Tuning a nanobody against a bacterial DUF5615 domain-containing protein

The surface this nanobody covered on its target, a bacterial DUF5615 domain-containing protein, was made up of a hydrophobic strand near the C-terminus, the helices beside it, an aromatic tail and a polar loop. All structures and binding changes described here came from computer predictions of each complex, and none was measured.

Target sequence: MSLRIYLDDCAFSYRLRQLLQAAGHEVQIPGEADPPLTGAADDSHFAYARETAQAILTYNPTDFLHLHKLTPDHPGILAVYQDNDPSRDMTYADIVRAIANLENTITSVVGGFWILNAYQW

Starting nanobody: QVQLQESGGGLVQAGGSLRLSCTTSGFTSEPTVESWFRQAPGEEREFVGAIIWGLDFADYADSVKGRFTISRDNAKNTFYLQMNSLKTEDTAVYYCAARGSDDDNGGRGRTYWGQGTQVTVSS

Here is the predicted structure of the unmutated complex.
Amino acid sequence: MSLRIYLDDCAFSYRLRQLLQAAGHEVQIPGEADPPLTGAADDSHFAYARETAQAILTYNPTDFLHLHKLTPDHPGILAVYQDNDPSRDMTYADIVRAIANLENTITSVVGGFWILNAYQW
Amino acid sequence: QVQLQESGGGLVQAGGSLRLSCTTSGFTSEPTVESWFRQAPGEEREFVGAIIWGLDFADYADSVKGRFTISRDNAKNTFYLQMNSLKTEDTAVYYCAARGSDDDNGGRGRTYWGQGTQVTVSS
């Protein structure tokens, strides 16, 4: 199973990208957009991901739930809720595993707003 | 030690309603995710729905969306699955699950499971 994933600024990590790529996903970061989107607002990242047919991975579930409600036609939103608590927060490995569990649960991420925390089994 | 216990399963006619309960104990902090799964004979366990407490957000499998609702009573350490408009296809063993910590895993959260409760929907 393979997704095309765009990491927004808040979720961007070279280590997370590395782990997602090792799991077979194609991953783009904001600095690789043309023009680069480093530091851009959430709606710019969302629009770019839509334009390029990429699911977007974000640590900003509240803002992306709002964007999802305004524009439900998108390639998928993979949101992670982090509470700055290492005992409760998802690790990068947890995120990769949750994506795999989500993919085994649904046919397609397209058009969905998915909170990966729910898929940590 | 963490324990989850389902209750409220039984036999119900198609079109009917049933409410399942899951009572939790033994967590050292409030669970972050509370969820329901089900397994019909000869099938893999399937996701039914989950609620994420930091977000006040619930997600449901397409097959149950609009018919099933998850809710929580924090004072009772209990969460629920309200099942309406039941179909024979909903017949399964239903499991509750909750993610949290119990001190034994170095403070890291893990998912704990109940033992299951049978729901049978007759035509």

In the starting model, the binder's CDR2 residues I52, L55 and F57 lay over the target strand around F113 and I115. Framework residues F37 and F47 met the target's tail at W121, while CDR3 reached target S87 and Q120. Each variant was built on the best design so far, called the template, and compared with it.

The first variant was R99→Y + G107→L in CDR3. R99 had hydrogen bonded to and rested against target Q120, despite lying near the like charge of target R97, and G107 had grazed target S87. Predicted binding was greatly reduced, so the starting design stayed. The variant could not be placed reliably on the target, leaving no new contacts to interpret.

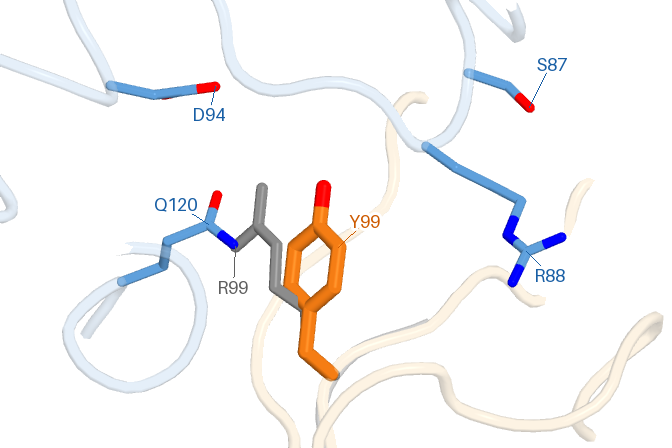
R99→Y laid onto the earlier pose near target S87, R88 and Q120, with the old side chain gray, the new one orange and target residues blue. The close-ups each come from a single predicted structure, whose polar contacts are dashed; a bond that most other predictions lack is treated as absent in the text.

R99→Y was then tested alone, replacing the same partner of target Q120. It scored below the template and was dropped. Again no trustworthy pose emerged, but the arginine evidently mattered in its own right, perhaps because its flexible chain and polar tip reached Q120 in a way a rigid ring could not.

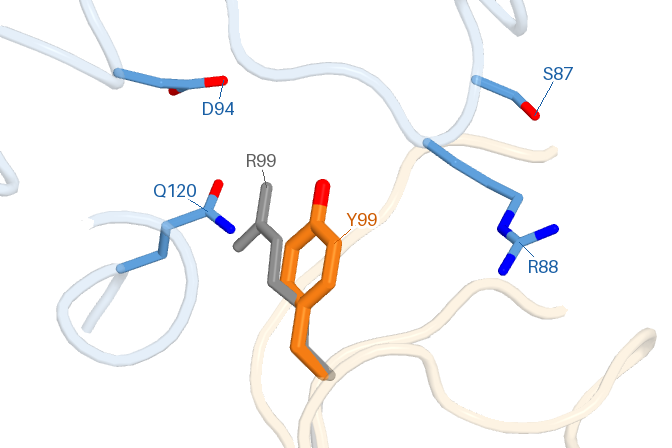
R99→Y laid onto the earlier pose beside target S87, R88, D94 and Q120.

In CDR2, I52→F + F57→Y changed residues that had both touched target I115, with I52 also on target A118 and F57 on target F113. Predicted binding improved, and this became the template. F52 now lay against target Y81, I115 and N117, and Y57 against target L65 and F113, while binder L55 traded target Y81 for F113. The larger side chains may have filled this hydrophobic patch better, though their contributions were not separated.

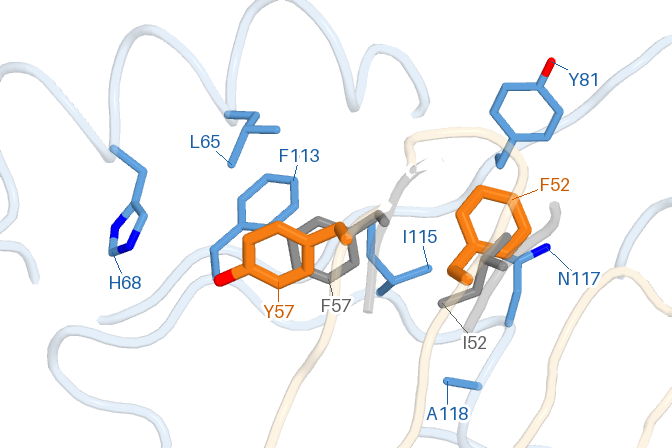
I52→F + F57→Y among target L65, Y81, F113, I115 and N117.

G109→Y replaced a CDR3 glycine that, in this template, only brushed target S87. Predicted affinity increased, and the mutation was carried forward. Y109 made a backbone-to-backbone hydrogen bond with target S87 and packed against S87 and R88. Elsewhere, binder D62 gained a hydrogen bond to target T107. The ring probably gave the target loop a broad surface to lean on.

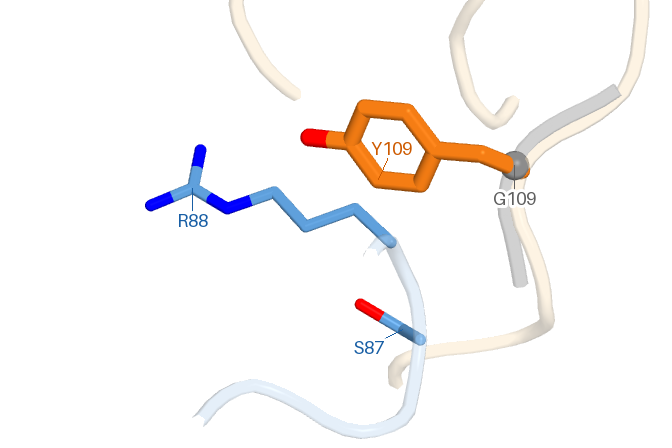
G109→Y beside target S87 and R88.

S101→D + T111→D put acidic groups in CDR3. S101 had no stable target contact, whereas T111 had hydrogen bonded to the backbone of target Q120. Predicted binding was essentially unchanged, and the template was kept. D101 found no steady partner and D111 only skimmed target Q120 and W121, suggesting that the threonine's hydrogen bond was dispensable.

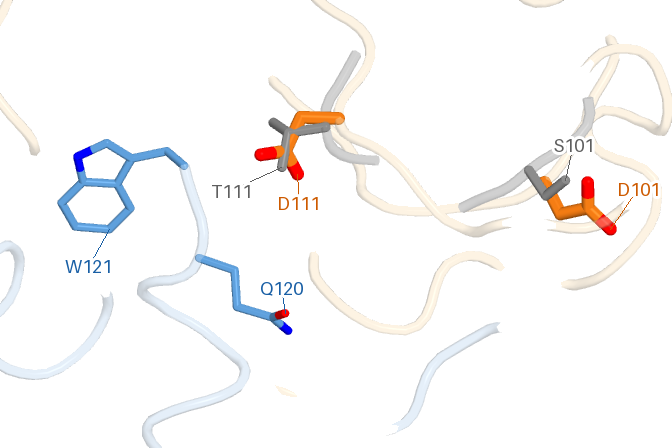
S101→D + T111→D with target Q120 and W121.

G54→K added a side chain at a CDR2 position with no lasting target contact. It was predicted to be harmless but no better, and was not adopted. K54 packed against target Y81 but brought its positive charge near target R88. That repulsion, along with contacts lost elsewhere, may have offset the new packing.

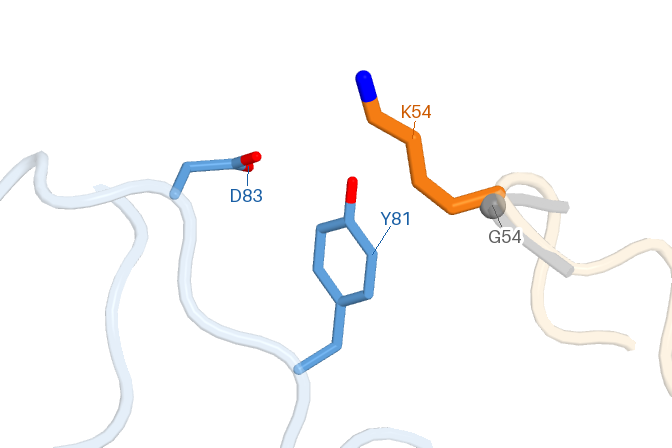
G54→K near target Y81 and D83.

Next, T111→Y exchanged the threonine bonded to the target Q120 backbone for an aromatic residue. Predicted affinity decreased, and the template stood. Y111 nevertheless hydrogen bonded to the backbone of target A118 and packed against target Q120 and W121. These contacts do not explain the decline, although the loss of the bond between binder D62 and target T107 hints that the bulky ring shifted the pose.

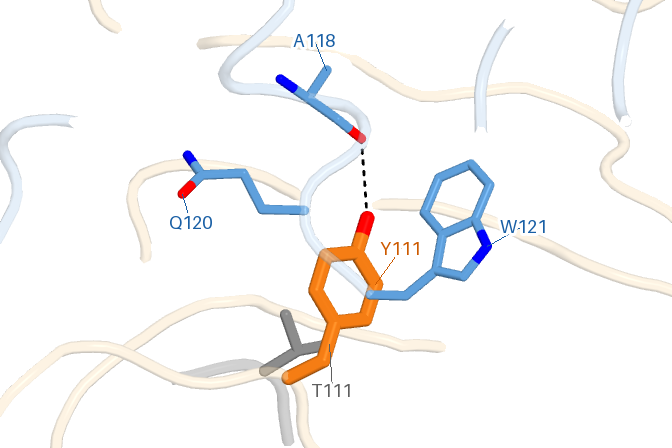
T111→Y with target A118, Q120 and W121.

T32→N + L55→V + Y57→M + R99→Y spanned all three CDRs. T32 had grazed target R88, L55 had covered target P61, F113 and I115, and R99 had held target Q120. Y57 had touched target L65, F113 and I115 and bonded to the F113 backbone. The variant scored far below the template and was discarded. It had no dependable pose, and although R99→Y had been harmful alone, the other mutations may have added to the damage.

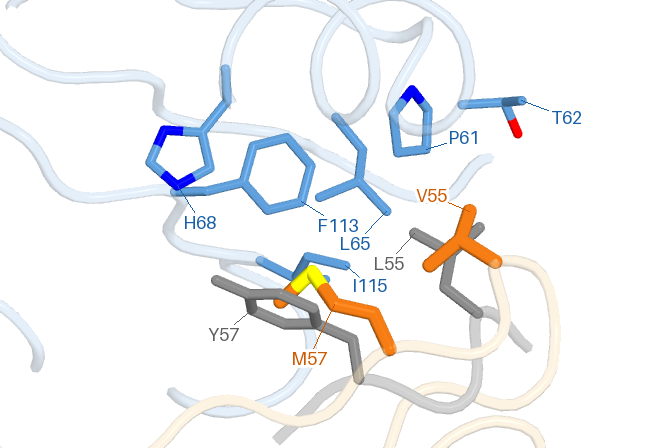
L55→V + Y57→M near target P61, L65, F113 and I115.

Another combination was F52→V + D59→F + G106→K + G107→S. F52 had contacted target Y81, I115 and N117, and D59 had lain against target W114 and Y119, hydrogen bonding to the latter. Both glycines had skimmed target S87. Predicted binding fell sharply, and none was kept. V52 no longer reached N117, F59 moved onto target I115 and A118 without the hydrogen bond, and K106 and S107 remained peripheral. The CDR2 mutations seem the likelier cause, but neither was isolated.

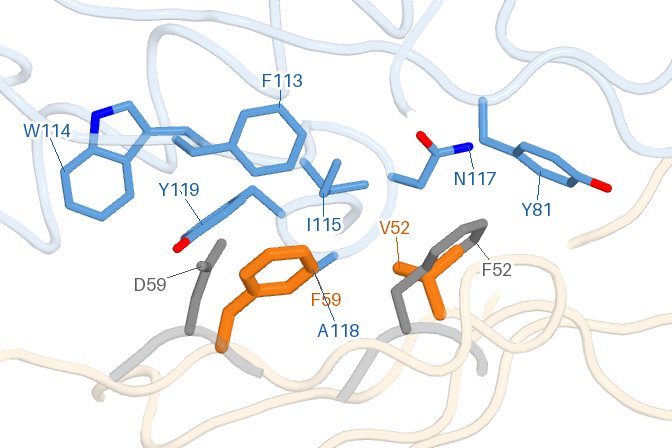
F52→V + D59→F among target Y81, W114, I115, N117, A118 and Y119.

Y109→T + T111→S shrank the residue covering target S87 and R88 and the one bonded to the target Q120 backbone. The pair was predicted to be very harmful and was set aside. T109 kept the backbone bond to S87 and the contact with R88, but stopped packing against S87. S111 hardly reached Q120, and binder R99 lost its hydrogen bond there. CDR3 may have loosened at both sites.

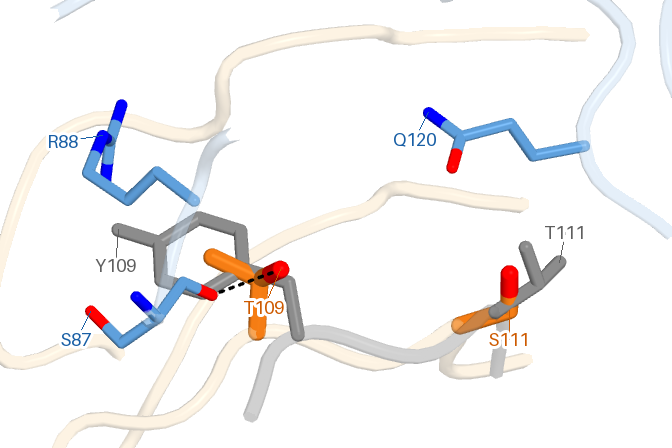
Y109→T + T111→S with target S87, R88 and Q120.

R99→Y + G106→A altered the arginine on target Q120 and a glycine at the fringe of target S87. Predicted affinity decreased steeply, leaving the template in place. As with the earlier variants carrying Y99, the binding geometry was too uncertain to read, and the alanine's share was unknown.

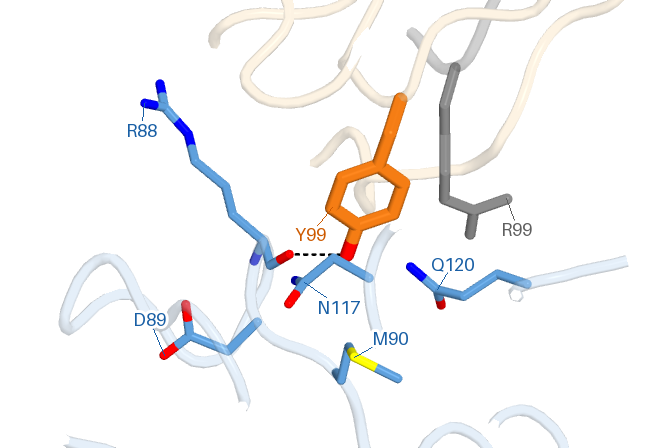
R99→Y near target R88, M90, N117 and Q120.

R108→Y replaced a CDR3 arginine that had formed a salt bridge with target D94. Predicted binding was reduced, so the arginine stayed. Y108 settled against target S87 instead, and that packing apparently did not make up for the lost charge pair.

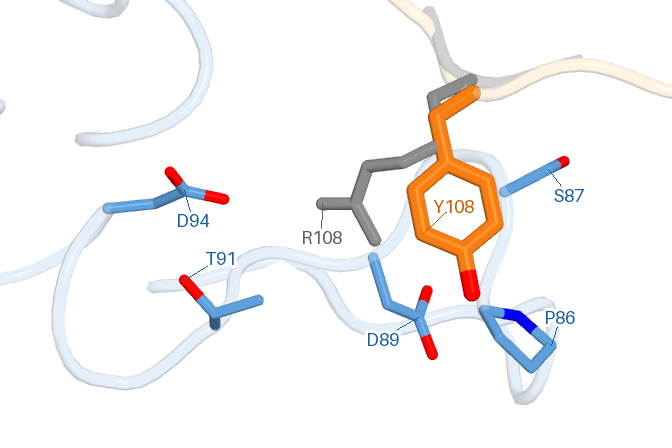
R108→Y beside target P86, S87 and D94.

F52→I + N105→D restored the original residue where F52 had met target Y81, I115 and N117, and changed a CDR3 asparagine with no steady contact. This scored well below the template and was rejected. I52 touched target I115, N117 and A118 but missed Y81, and binder L55 left target F113. That fits a preference for a ring at position 52, though a cost from the added charge cannot be excluded.

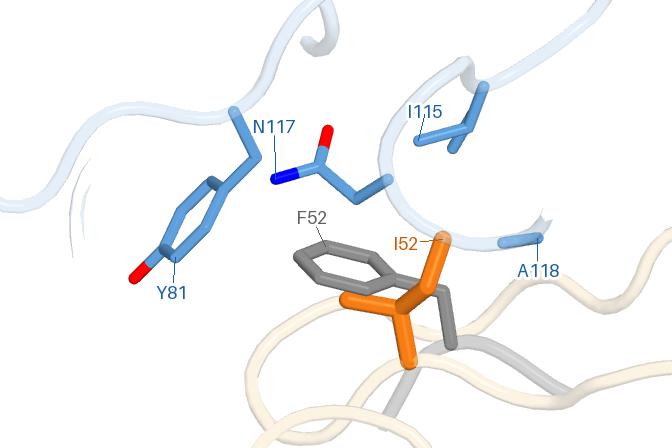
F52→I with target Y81, I115, N117 and A118.

Y109→R changed only the tyrosine that lay on target S87 and R88 and shared a backbone bond with S87. The result was a large drop in predicted affinity, and tyrosine was retained. R109 formed a salt bridge with target D83, but lost the S87 contacts and pressed against the positively charged R88. The new ion pair was probably outweighed by repulsion and a poorer fit to the loop.

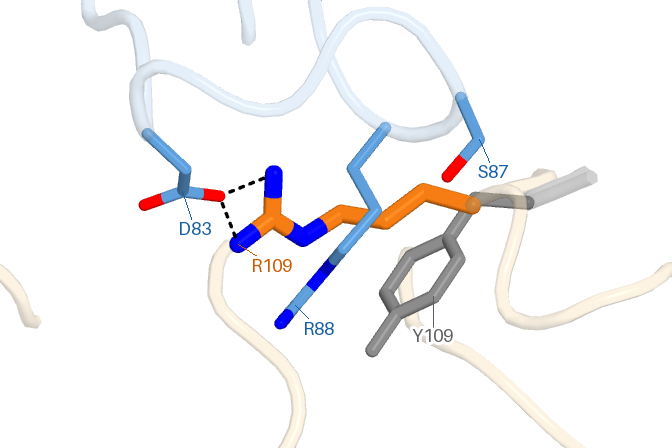
Y109→R among target D83, S87 and R88.

T32→I + G54→K + R110→K + T111→L came next. T32 had lightly touched target R88, G54 and R110 had no regular partners, and T111 had bonded to the target Q120 backbone. The set was predicted to be helpful and became the template. I32 and K54 both packed against target Y81, L111 met target W121, and K110 had no steady contact. Binder R99 now bonded to the Q120 backbone, and the backbone of binder G107 to target R88. Better coverage of the target's aromatic rings is a plausible reason, but no single mutation can be credited, and G54→K alone had been neutral.

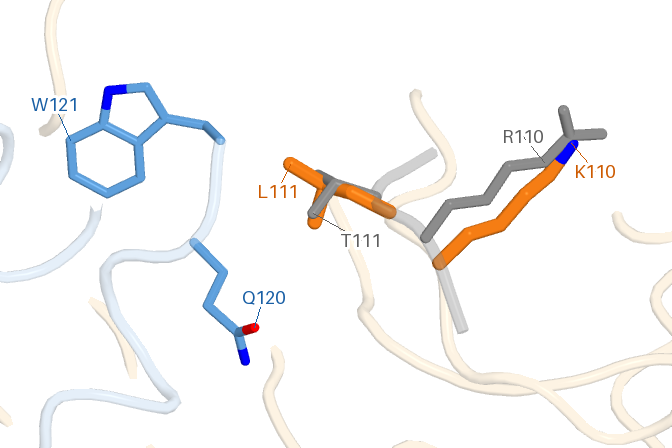
R110→K + T111→L with target Q120 and W121.

Y57→N removed a ring that had rested on target L65, F113 and I115 and hydrogen bonded to the F113 backbone. The variant scored about level with the template, which was kept. N57 still touched F113 and I115, so the L65 contact and the hydrogen bond seemed to add little in this background.

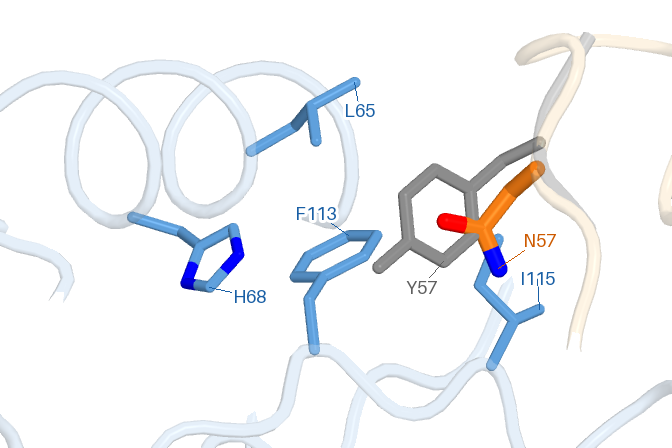
Y57→N near target L65, H68, F113 and I115.

A50→I + R108→L changed a CDR2 alanine that just reached target A118 and an arginine that now lay against target S87. Predicted binding was strongly reduced, and neither was adopted. I50 packed against A118 and L108 stayed on S87, but binder V33, F47 and L55 lost their respective contacts with target N117, W121 and F113. The isoleucine may have wedged the surfaces apart, or the arginine's charge may have been missed.

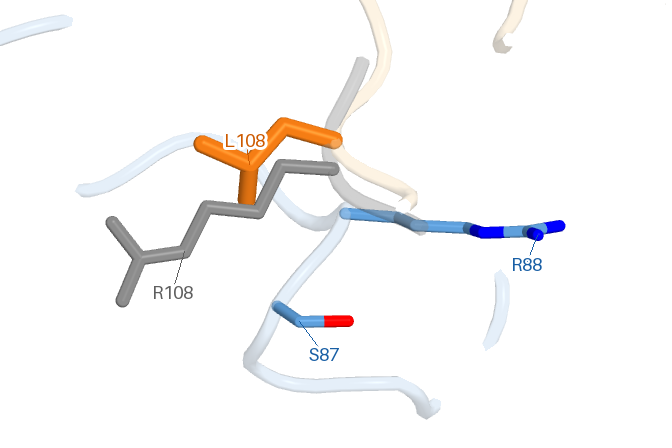
R108→L beside target S87 and R88.

D59→Y replaced the aspartate that had touched target W114 and hydrogen bonded to target Y119. Predicted affinity was about the same, and the template remained. Y59 bonded to the backbone of target F113 and I115 and packed against target W114, I115, A118 and Y119. Meanwhile binder Y57 lost its bond to the F113 backbone, and binder D62 lost contacts at target I106 and T107, so gains and losses may have cancelled.

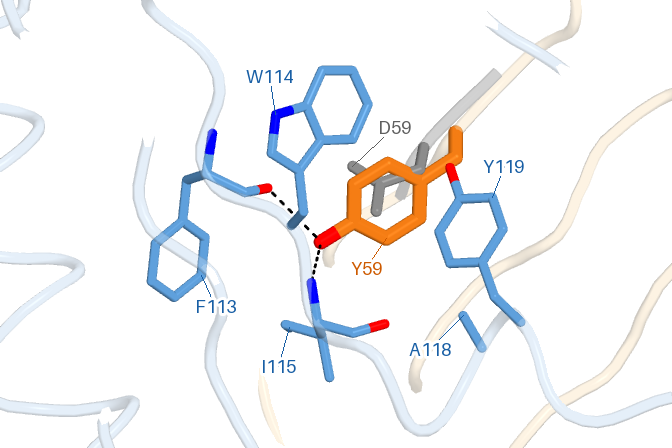
D59→Y among target F113, W114, I115, A118 and Y119.

The best design overall carried T32→I + I52→F + G54→K + F57→Y + G109→Y + R110→K + T111→L. Its predicted binding was far above that of the starting nanobody, and its interface was modelled with confidence.

Final sequence: QVQLQESGGGLVQAGGSLRLSCTTSGFTSEPIVESWFRQAPGEEREFVGAIFWKLDYADYADSVKGRFTISRDNAKNTFYLQMNSLKTEDTAVYYCAARGSDDDNGGRYKLYWGQGTQVTVSS

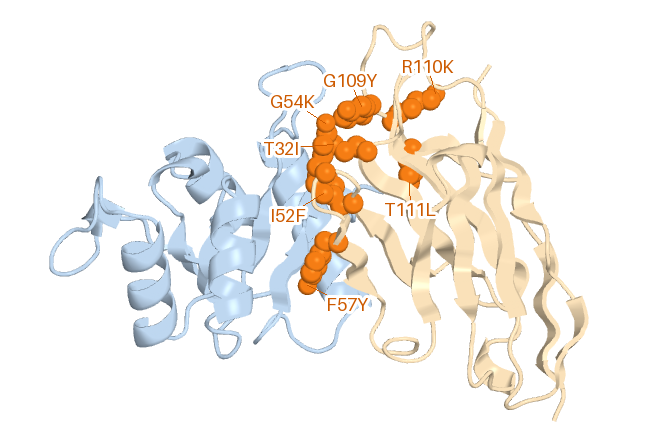
The whole final complex, with the target pale blue, the binder pale orange and side chains that differ from the start as orange spheres.

The predictions favored a binder that covered the target's exposed aromatic and hydrophobic residues while holding its polar loop. The clearest preferences were in CDR3: tyrosine at 109 against the target loop around R88, and arginine over tyrosine at both 99, facing target Q120, and 108, near target S87 and D94. Combined mutations also supported phenylalanine at binder position 52, across target Y81 and I115, and aliphatic residues at 32 and 111, against target Y81 and W121 respectively. Binder F37 and F47 covered the target's tail but were never varied, and binder L55 on the hydrophobic patch was never tested alone.

Binder positions 54, 57 and 59 were more forgiving, accepting lysine, asparagine and tyrosine respectively with little predicted change. The predictions disfavored tyrosine at 111 and arginine at 109, next to target R88. Less certainly, they argued against smaller residues at 52, threonine at 109 and extra bulk at 50. New contacts at a mutated position did not guarantee better predicted binding, especially when others were lost elsewhere in the interface.